Client: An arginine juts from a target helix beside an exposed strand edge. What protein is this?

Consultant: A Bacteroidota protein containing a type I restriction enzyme HsdR N-terminal domain, possibly just one domain of it. Structures and binding changes here are computed, and no measurement confirms them.

Client: The target sequence is MQKLNLPEYGFRVKVNPAGRFVLDIFRRKYVLFTPEEEVRQRFAWFLAREMGYPASLMMTEQSLKLNEMTWRCDILVHKPAGFPAVLVECKAPGVRITRETFDQVARYNLVFRVRYLMVTNGLSHYCCRVDFGLQKVVFLEEIPSYDSLE

The starting minibinder is MSISLVMFKEDKGQMVMYFAPMDVKKNATEEELVAEIDKALAEIMRLMKAEGVDTDDLDNIGSGFDGTPYKYADVTYKDGKMTATFTKD

Predicted structure:
Amino acid sequence: MQKLNLPEYGFRVKVNPAGRFVLDIFRRKYVLFTPEEEVRQRFAWFLAREMGYPASLMMTEQSLKLNEMTWRCDILVHKPAGFPAVLVECKAPGVRITRETFDQVARYNLVFRVRYLMVTNGLSHYCCRVDFGLQKVVFLEEIPSYDSLE
Amino acid sequence: MSISLVMFKEDKGQMVMYFAPMDVKKNATEEELVAEIDKALAEIMRLMKAEGVDTDDLDNIGSGFDGTPYKYADVTYKDGKMTATFTKD
Repeated sequence: MQKLNLPEYGFRVKVNPAGRFVLDIFRRKYVLFTPEEEVRQRFAWFLAREMGYPASLMMTEQSLKLNEMTWRCDILVHKPAGFPAVLVECKAPGVRITRETFDQVARYNLVFRVRYLMVTNGLSHYCCRVDFGLQKVVFLEEIPSYDSLE
Repeated sequence: MSISLVMFKEDKGQMVMYFAPMDVKKNATEEELVAEIDKALAEIMRLMKAEGVDTDDLDNIGSGFDGTPYKYADVTYKDGKMTATFTKD
């Protein structure tokens, strides 16, 4: 059992013969409680409870579509105006995060133009900000608060 | 087909990524991919120069090229020279 670098929240858990399930308040349904799902749920709650992200502007397991491309997002956060502002990729804790992870995210994001990109495996958390005018991505030292998003 | 060249620059432990779009044809040859990489790299370096950033020492290892016959490429720019090595399925 891996200890995550995220707070333990009081998740509603349900057990039946099919497995262990957690209530996803963002999708408003029970979903299978895998190691990756635990990362997704804890990180979403971390953003909402600790960093001031409005839960009503957050979605889990959502797809962005533009032209012929679809990007499946683990967590998607909008600004009040309704545009996507933050995209989060979640990995199980045993998955190492590498430069290839960010290469893939950056490639898709040229099409979808989300300004903040985050990746977490529950142990390490990364955030970067995209400057589309300069066509560069800078890594932030920590996960930003919602109020600090540009 | 619209994909991006992504290049990493590291300076004293701080990582920055630069990106530029490429117009890559389905079933592009290696020669055609090199041409698109050269163009995208030139755009990246133009933007870096405009910021006063040193344009040497860029790399990307294992970048994917979906929609082409190549699985990935290793691309570097060092000492004024670009190199690219392609891997097929």

Consultant: Mutations are always in the binder, which has 89 residues, so higher numbers belong to the target. Each candidate is compared with the working design, the best so far.

Client: Should A to M at position 28, D to E at 74 and K to E at 88 count as a gain-of-binding variant?

Consultant: No, the predicted loss is large, with no reliable pose. None of these loop and strand residues steadily touches the target, so contacts don't explain it.

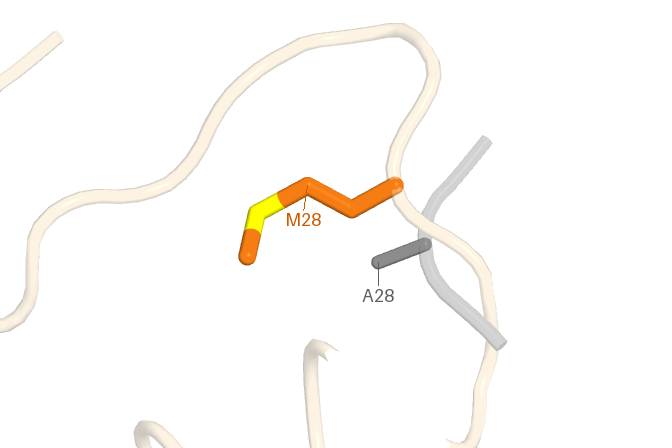
A to M at position 28, old side chain gray and new orange, with no target residue (blue) near enough to draw. Here and below, any dashes link polar atoms that lie close in one sampled model; the text goes by what most predictions agree on, which may be fewer bonds.

Client: Estimate the effect of M to Y at position 15, M to L at 17 and G to E at 64.

Consultant: Likely a severe impairment, with placement uncertain. The second-strand methionines share target F139, and the backbone of loop residue G64 hydrogen-bonds to R107. Less flexible replacements may fit poorly.

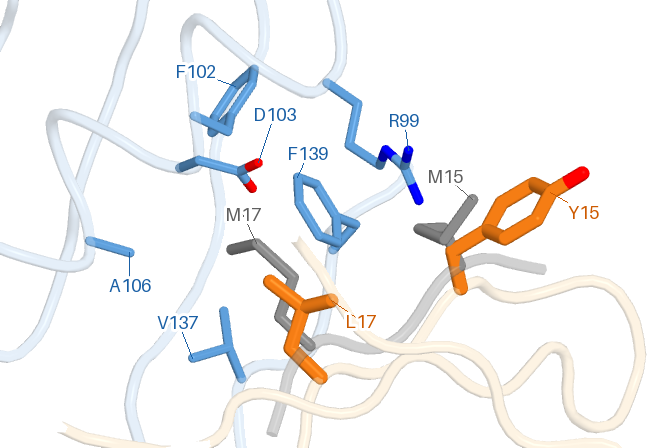
M to Y at 15 and M to L at 17, near F102 and F139.

Client: Do Y to N at position 18, A to G at 20 and E to W at 43 strengthen or weaken the complex?

Consultant: They weaken the modelled complex greatly. Y18 rests against K136, while A20 and helix residue E43 graze Q135. Asparagine and glycine may destabilize the second strand.

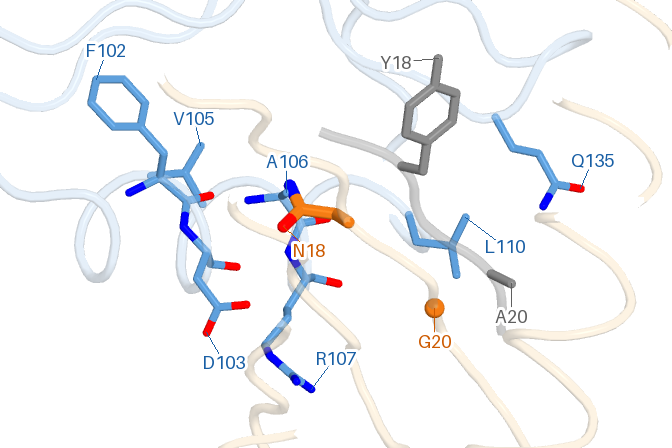
Y to N at 18 and A to G at 20, overlaid near L110 and Q135.

Client: Suppose someone swaps F to Y at position 8, D to E at 59 and N to K at 60. An upgrade?

Consultant: No, a steep predicted downgrade. F8 lies against R99 and D103, while on the third strand D59 salt-bridges R99 and N60 hydrogen-bonds D103. Whether the replacements keep these contacts is unclear.

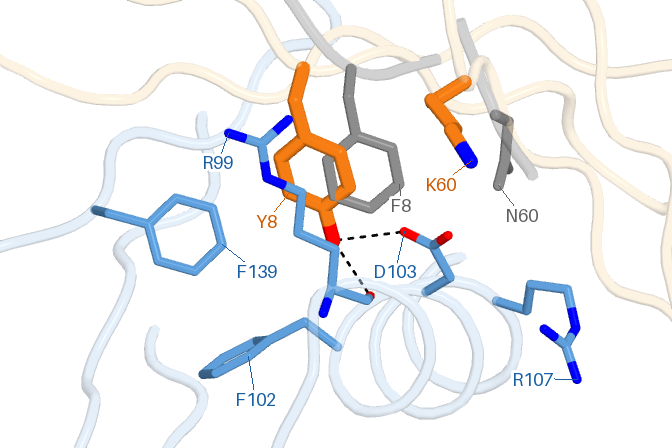
F to Y at 8 and N to K at 60, near R99 and D103.

Client: Is binding gained with Y to A at position 18, F to Q at 19 and S to W at 63?

Consultant: No, it is expected to fall sharply. F19 nestles among L110, V130, F132 and V137, a greasy patch that polar glutamine probably suits badly. S63's hydrogen bonds to D103 and R107 are also at stake.

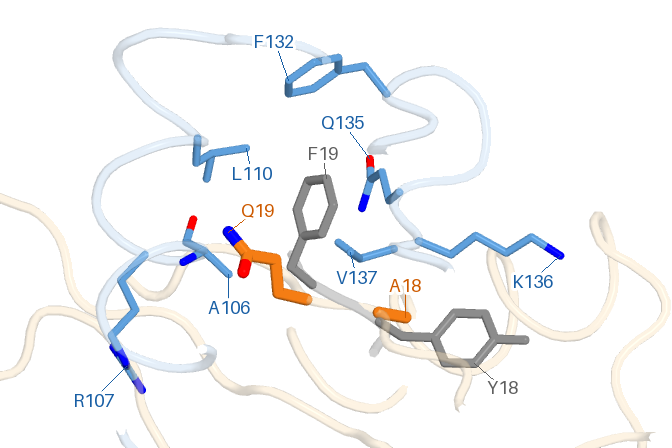
F to Q at 19 and Y to A at 18, overlaid near L110 and V137.

Client: What is your estimate for F to L at position 19, P to K at 21 and E to K at 51?

Consultant: Likely much impaired, with no convincing pose. P21 touches hydrophobic L110, and helix residue E51 pairs with K136, which a lysine could repel.

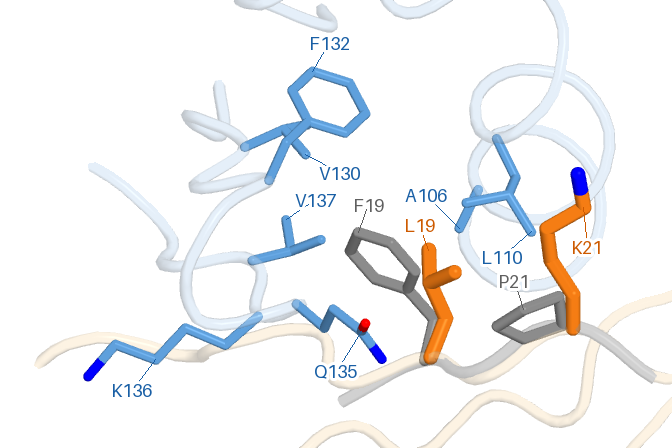
F to L at 19 and P to K at 21, overlaid near L110 and V130.

Client: Is the complex stronger or weaker with S to W at position 4, N to F at 60 and G to Y at 64?

Consultant: Far weaker, by prediction. These small residues meet R107 or D103, where aromatic rings may crowd the target's helix.

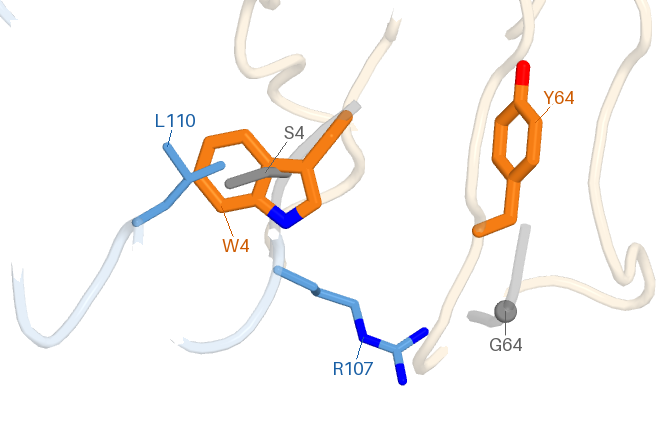
S to W at 4 and G to Y at 64, near R107 and L110.

Client: Would A to T at position 20, E to W at 51 and D to S at 66 be an upgrade?

Consultant: No, a major computed downgrade. A20 and D66 only brush the target, whereas E51 has a salt bridge to K136 that tryptophan cannot make.

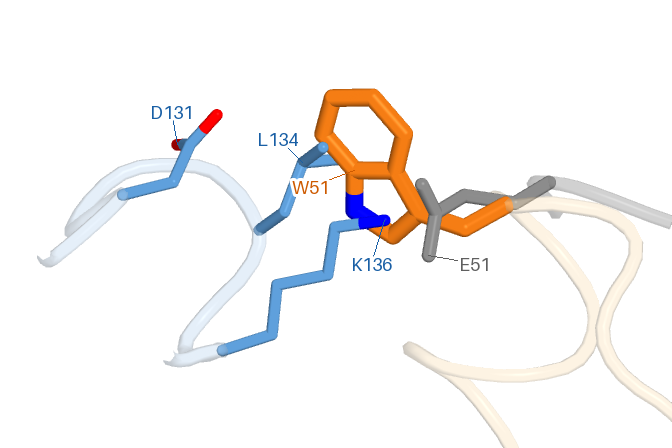
E to W at 51, overlaid near L134 and K136.

Client: Do V to Y at position 6, Y to E at 18 and S to Q at 63 gain binding?

Consultant: No, they lose heavily in the prediction. V6 and S63 both meet D103, and longer side chains may not fit this arrangement. Glutamate could attract K136, but no dependable pose shows that.

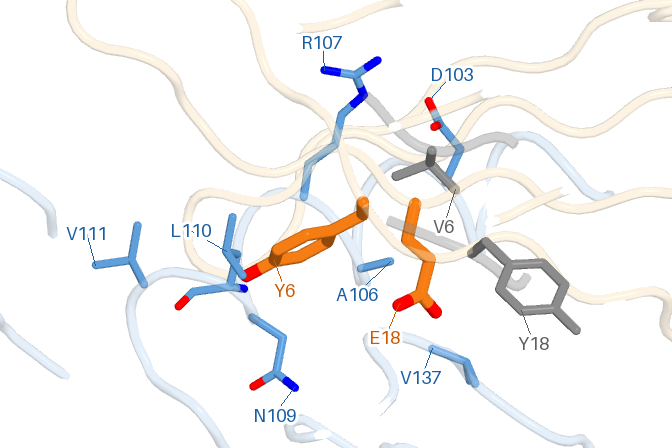
V to Y at 6 and Y to E at 18, overlaid near D103 and V137.

Client: Estimate S to D at position 4, Y to L at 18 and S to Q at 63.

Consultant: Likely a large impairment, with docking unresolved. Aspartate beside R107 sounds complementary, but acidic D103 is also near, and Y18's ring no longer covers K136.

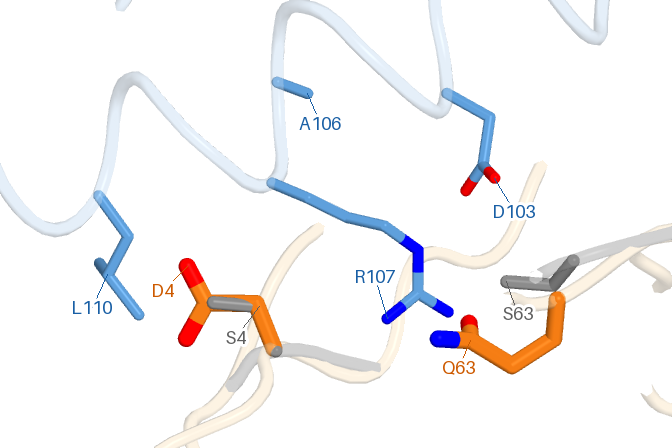
S to D at 4 and S to Q at 63, overlaid near D103 and R107.

Client: Do Y to F at position 18, F to L at 19 and G to N at 62 strengthen or weaken it?

Consultant: They are predicted to weaken it greatly. G62 only skims E100, and Y18's replacement keeps a ring. Leucine may underfill F19's patch, though it is never tried alone.

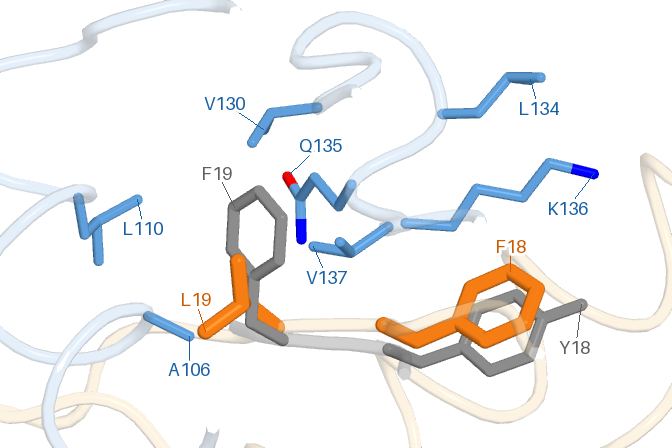
F to L at 19 and Y to F at 18, overlaid near L110 and K136.

Client: Suppose we take M to F at position 15, F to Y at 19 and E to M at 51. An upgrade?

Consultant: No, a deep modelled downgrade. M15's fit between R99 and F139 may suffer, a hydroxyl enters F19's greasy patch, and the charge facing K136 disappears.

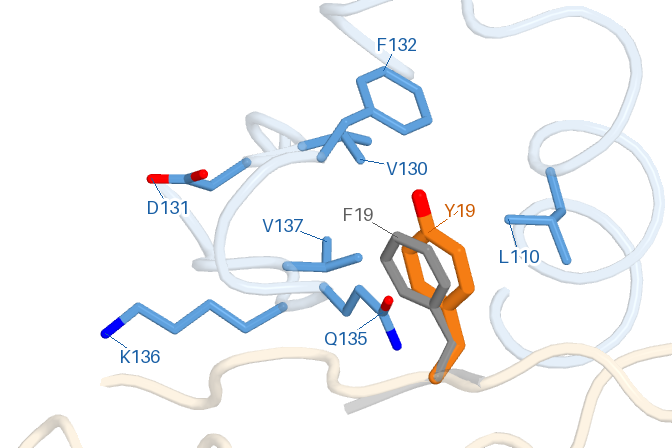
F to Y at 19, overlaid near V130 and F132.

Client: Is M to L at position 17, E to D at 43 and D to Y at 59 a gain-of-binding variant?

Consultant: No, the expected loss is large. M17 reaches F102, V137 and F139, which branched leucine may do less well, and tyrosine cannot salt-bridge R99.

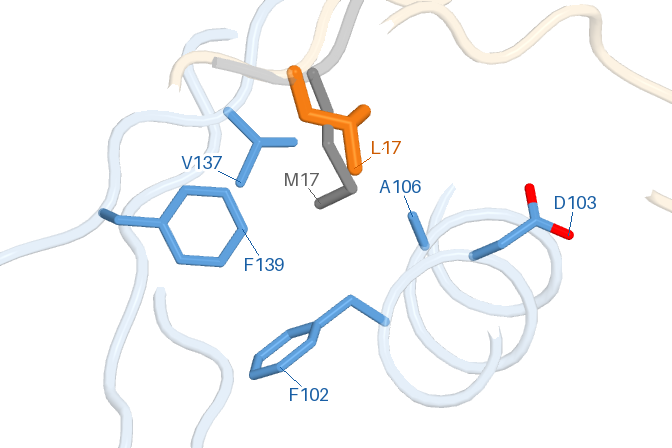
M to L at 17, near F102, V137 and F139.

Client: Estimate S to L at position 4, A to M at 28 and N to A at 60.

Consultant: Likely a large improvement, making this the working design. S4's contact with R107 and N60's bond to D103 go, and none of the new residues steadily touches the target. The binder shifts: V6 and F8 leave the target's helix, and binder M1 settles against target M69, R107 and Y108. That repositioning may explain the gain, but no single mutation can be credited.

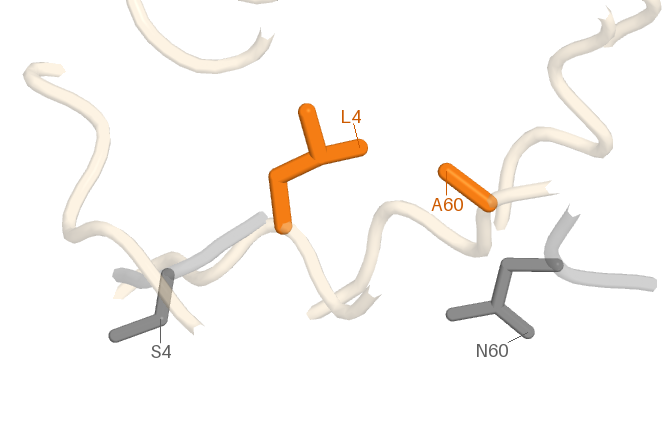
S to L at 4 and N to A at 60 in the new pose, with no target residue near enough to draw.

Client: Do E to Y at position 43, L to K at 47 and Y to K at 72 strengthen or weaken that complex?

Consultant: They weaken it, as computed. Y43 keeps the hydrogen bond to Q135 and adds packing, K47 trades packing on Q135 for a bond to G133's backbone, and fourth-strand K72 gains a salt bridge to E100. Exposed polar contacts compete with water and may not repay losing the leucine.

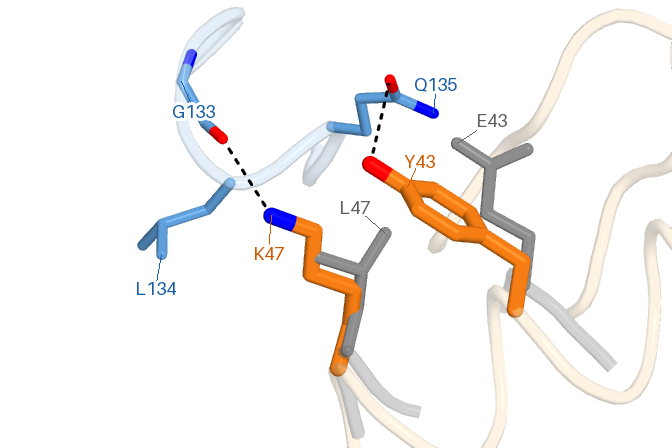
L to K at 47 and E to Y at 43, near G133 and Q135.

Client: Would I to R at position 3, E to D at 10 and Y to R at 72 be an upgrade?

Consultant: No, a big predicted downgrade. First-strand I3 sits against A106, R107 and L110, whereas arginine hardly reaches the helix, and binder M1 loses R107 and Y108. D10 and R72 make no lasting contact. That patch seems to prefer a hydrophobic side chain.

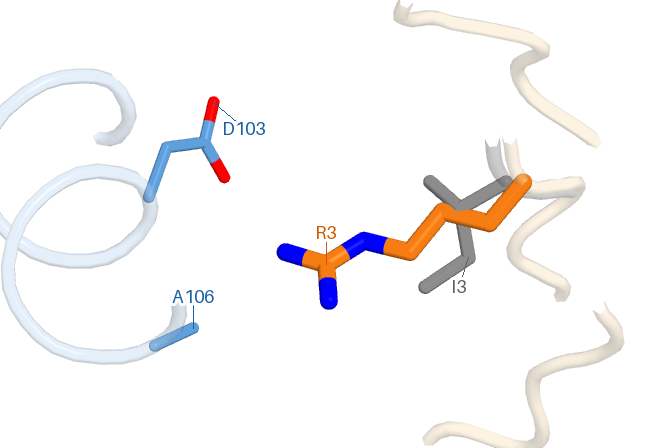
I to R at 3 in the new pose, near D103 and A106.

Client: Is binding gained with M to F at position 7, M to I at 17 and E to Y at 51?

Consultant: No, a large loss is predicted, without a trustworthy pose. M7 touches F139, M17 pairs with V137, and E51 with K136. Stiffer side chains or the missing charge could be responsible.

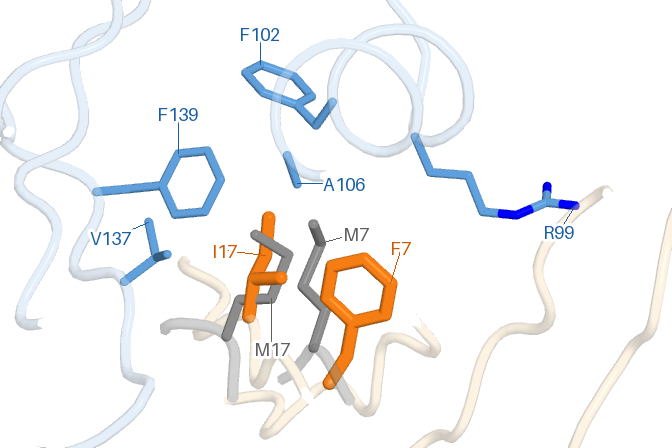
M to I at 17 and M to F at 7, overlaid near V137 and F139.

Client: Estimate E to D at position 10, S to Y at 63 and D to E at 74.

Consultant: Likely an improvement, and all three are kept. S63 only grazes the helix in the shifted pose, while Y63 packs against and hydrogen-bonds D103. Binder M1's backbone and D66 gain bonds to R107, though binder I61 leaves R99. D10 and E74 have no steady contact, so tyrosine is the plausible, unproven contributor.

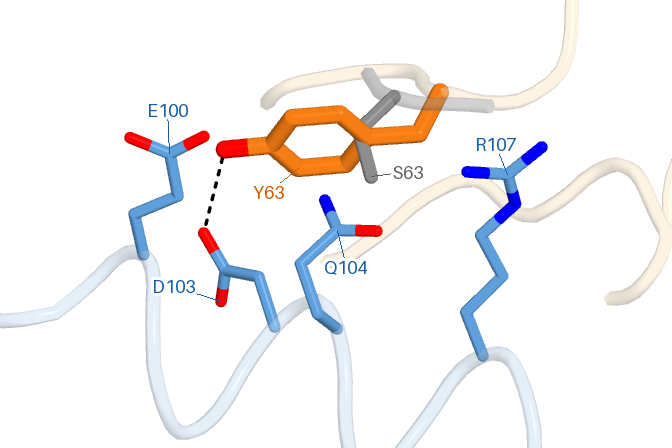
S to Y at 63, near D103 and R107.

Client: Which design is best overall?

Consultant: This last one, predicted to bind far better than the start, with a confidently modelled interface. It carries L4, D10, M28, A60, Y63 and E74.

Its sequence is MSILLVMFKDDKGQMVMYFAPMDVKKNMTEEELVAEIDKALAEIMRLMKAEGVDTDDLDAIGYGFDGTPYKYAEVTYKDGKMTATFTKD

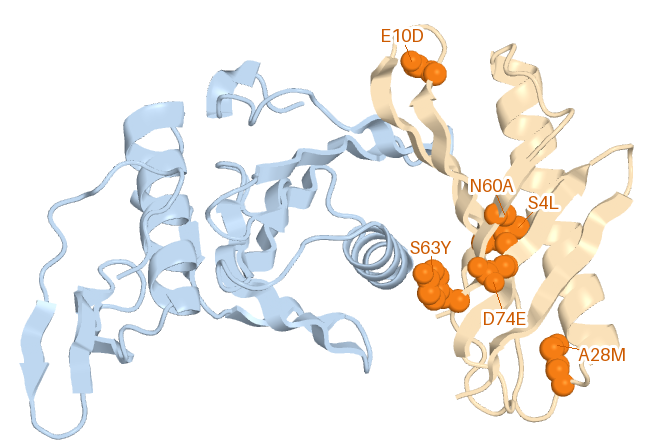
The final complex, target pale blue and binder pale orange, with changed side chains as orange spheres.

Client: What does this target want from a binder?

Consultant: The predictions favor a strand whose backbone pairs with Q135, V137 and F139 through binder F19, M17 and M15. They favor phenylalanine in the L110 and V130 patch, flexible methionines around F139, and Y18 and acidic E51 beside K136. Along the target's helix, they favor hydrophobic M1 and I3, Y63 against D103, and acidic D66 facing R107.

They disfavor candidates that replace F19 or M17, remove E51's charge, or put a positive charge at position 3 or 47. Since mutations always come in groups, each individual preference remains an inference.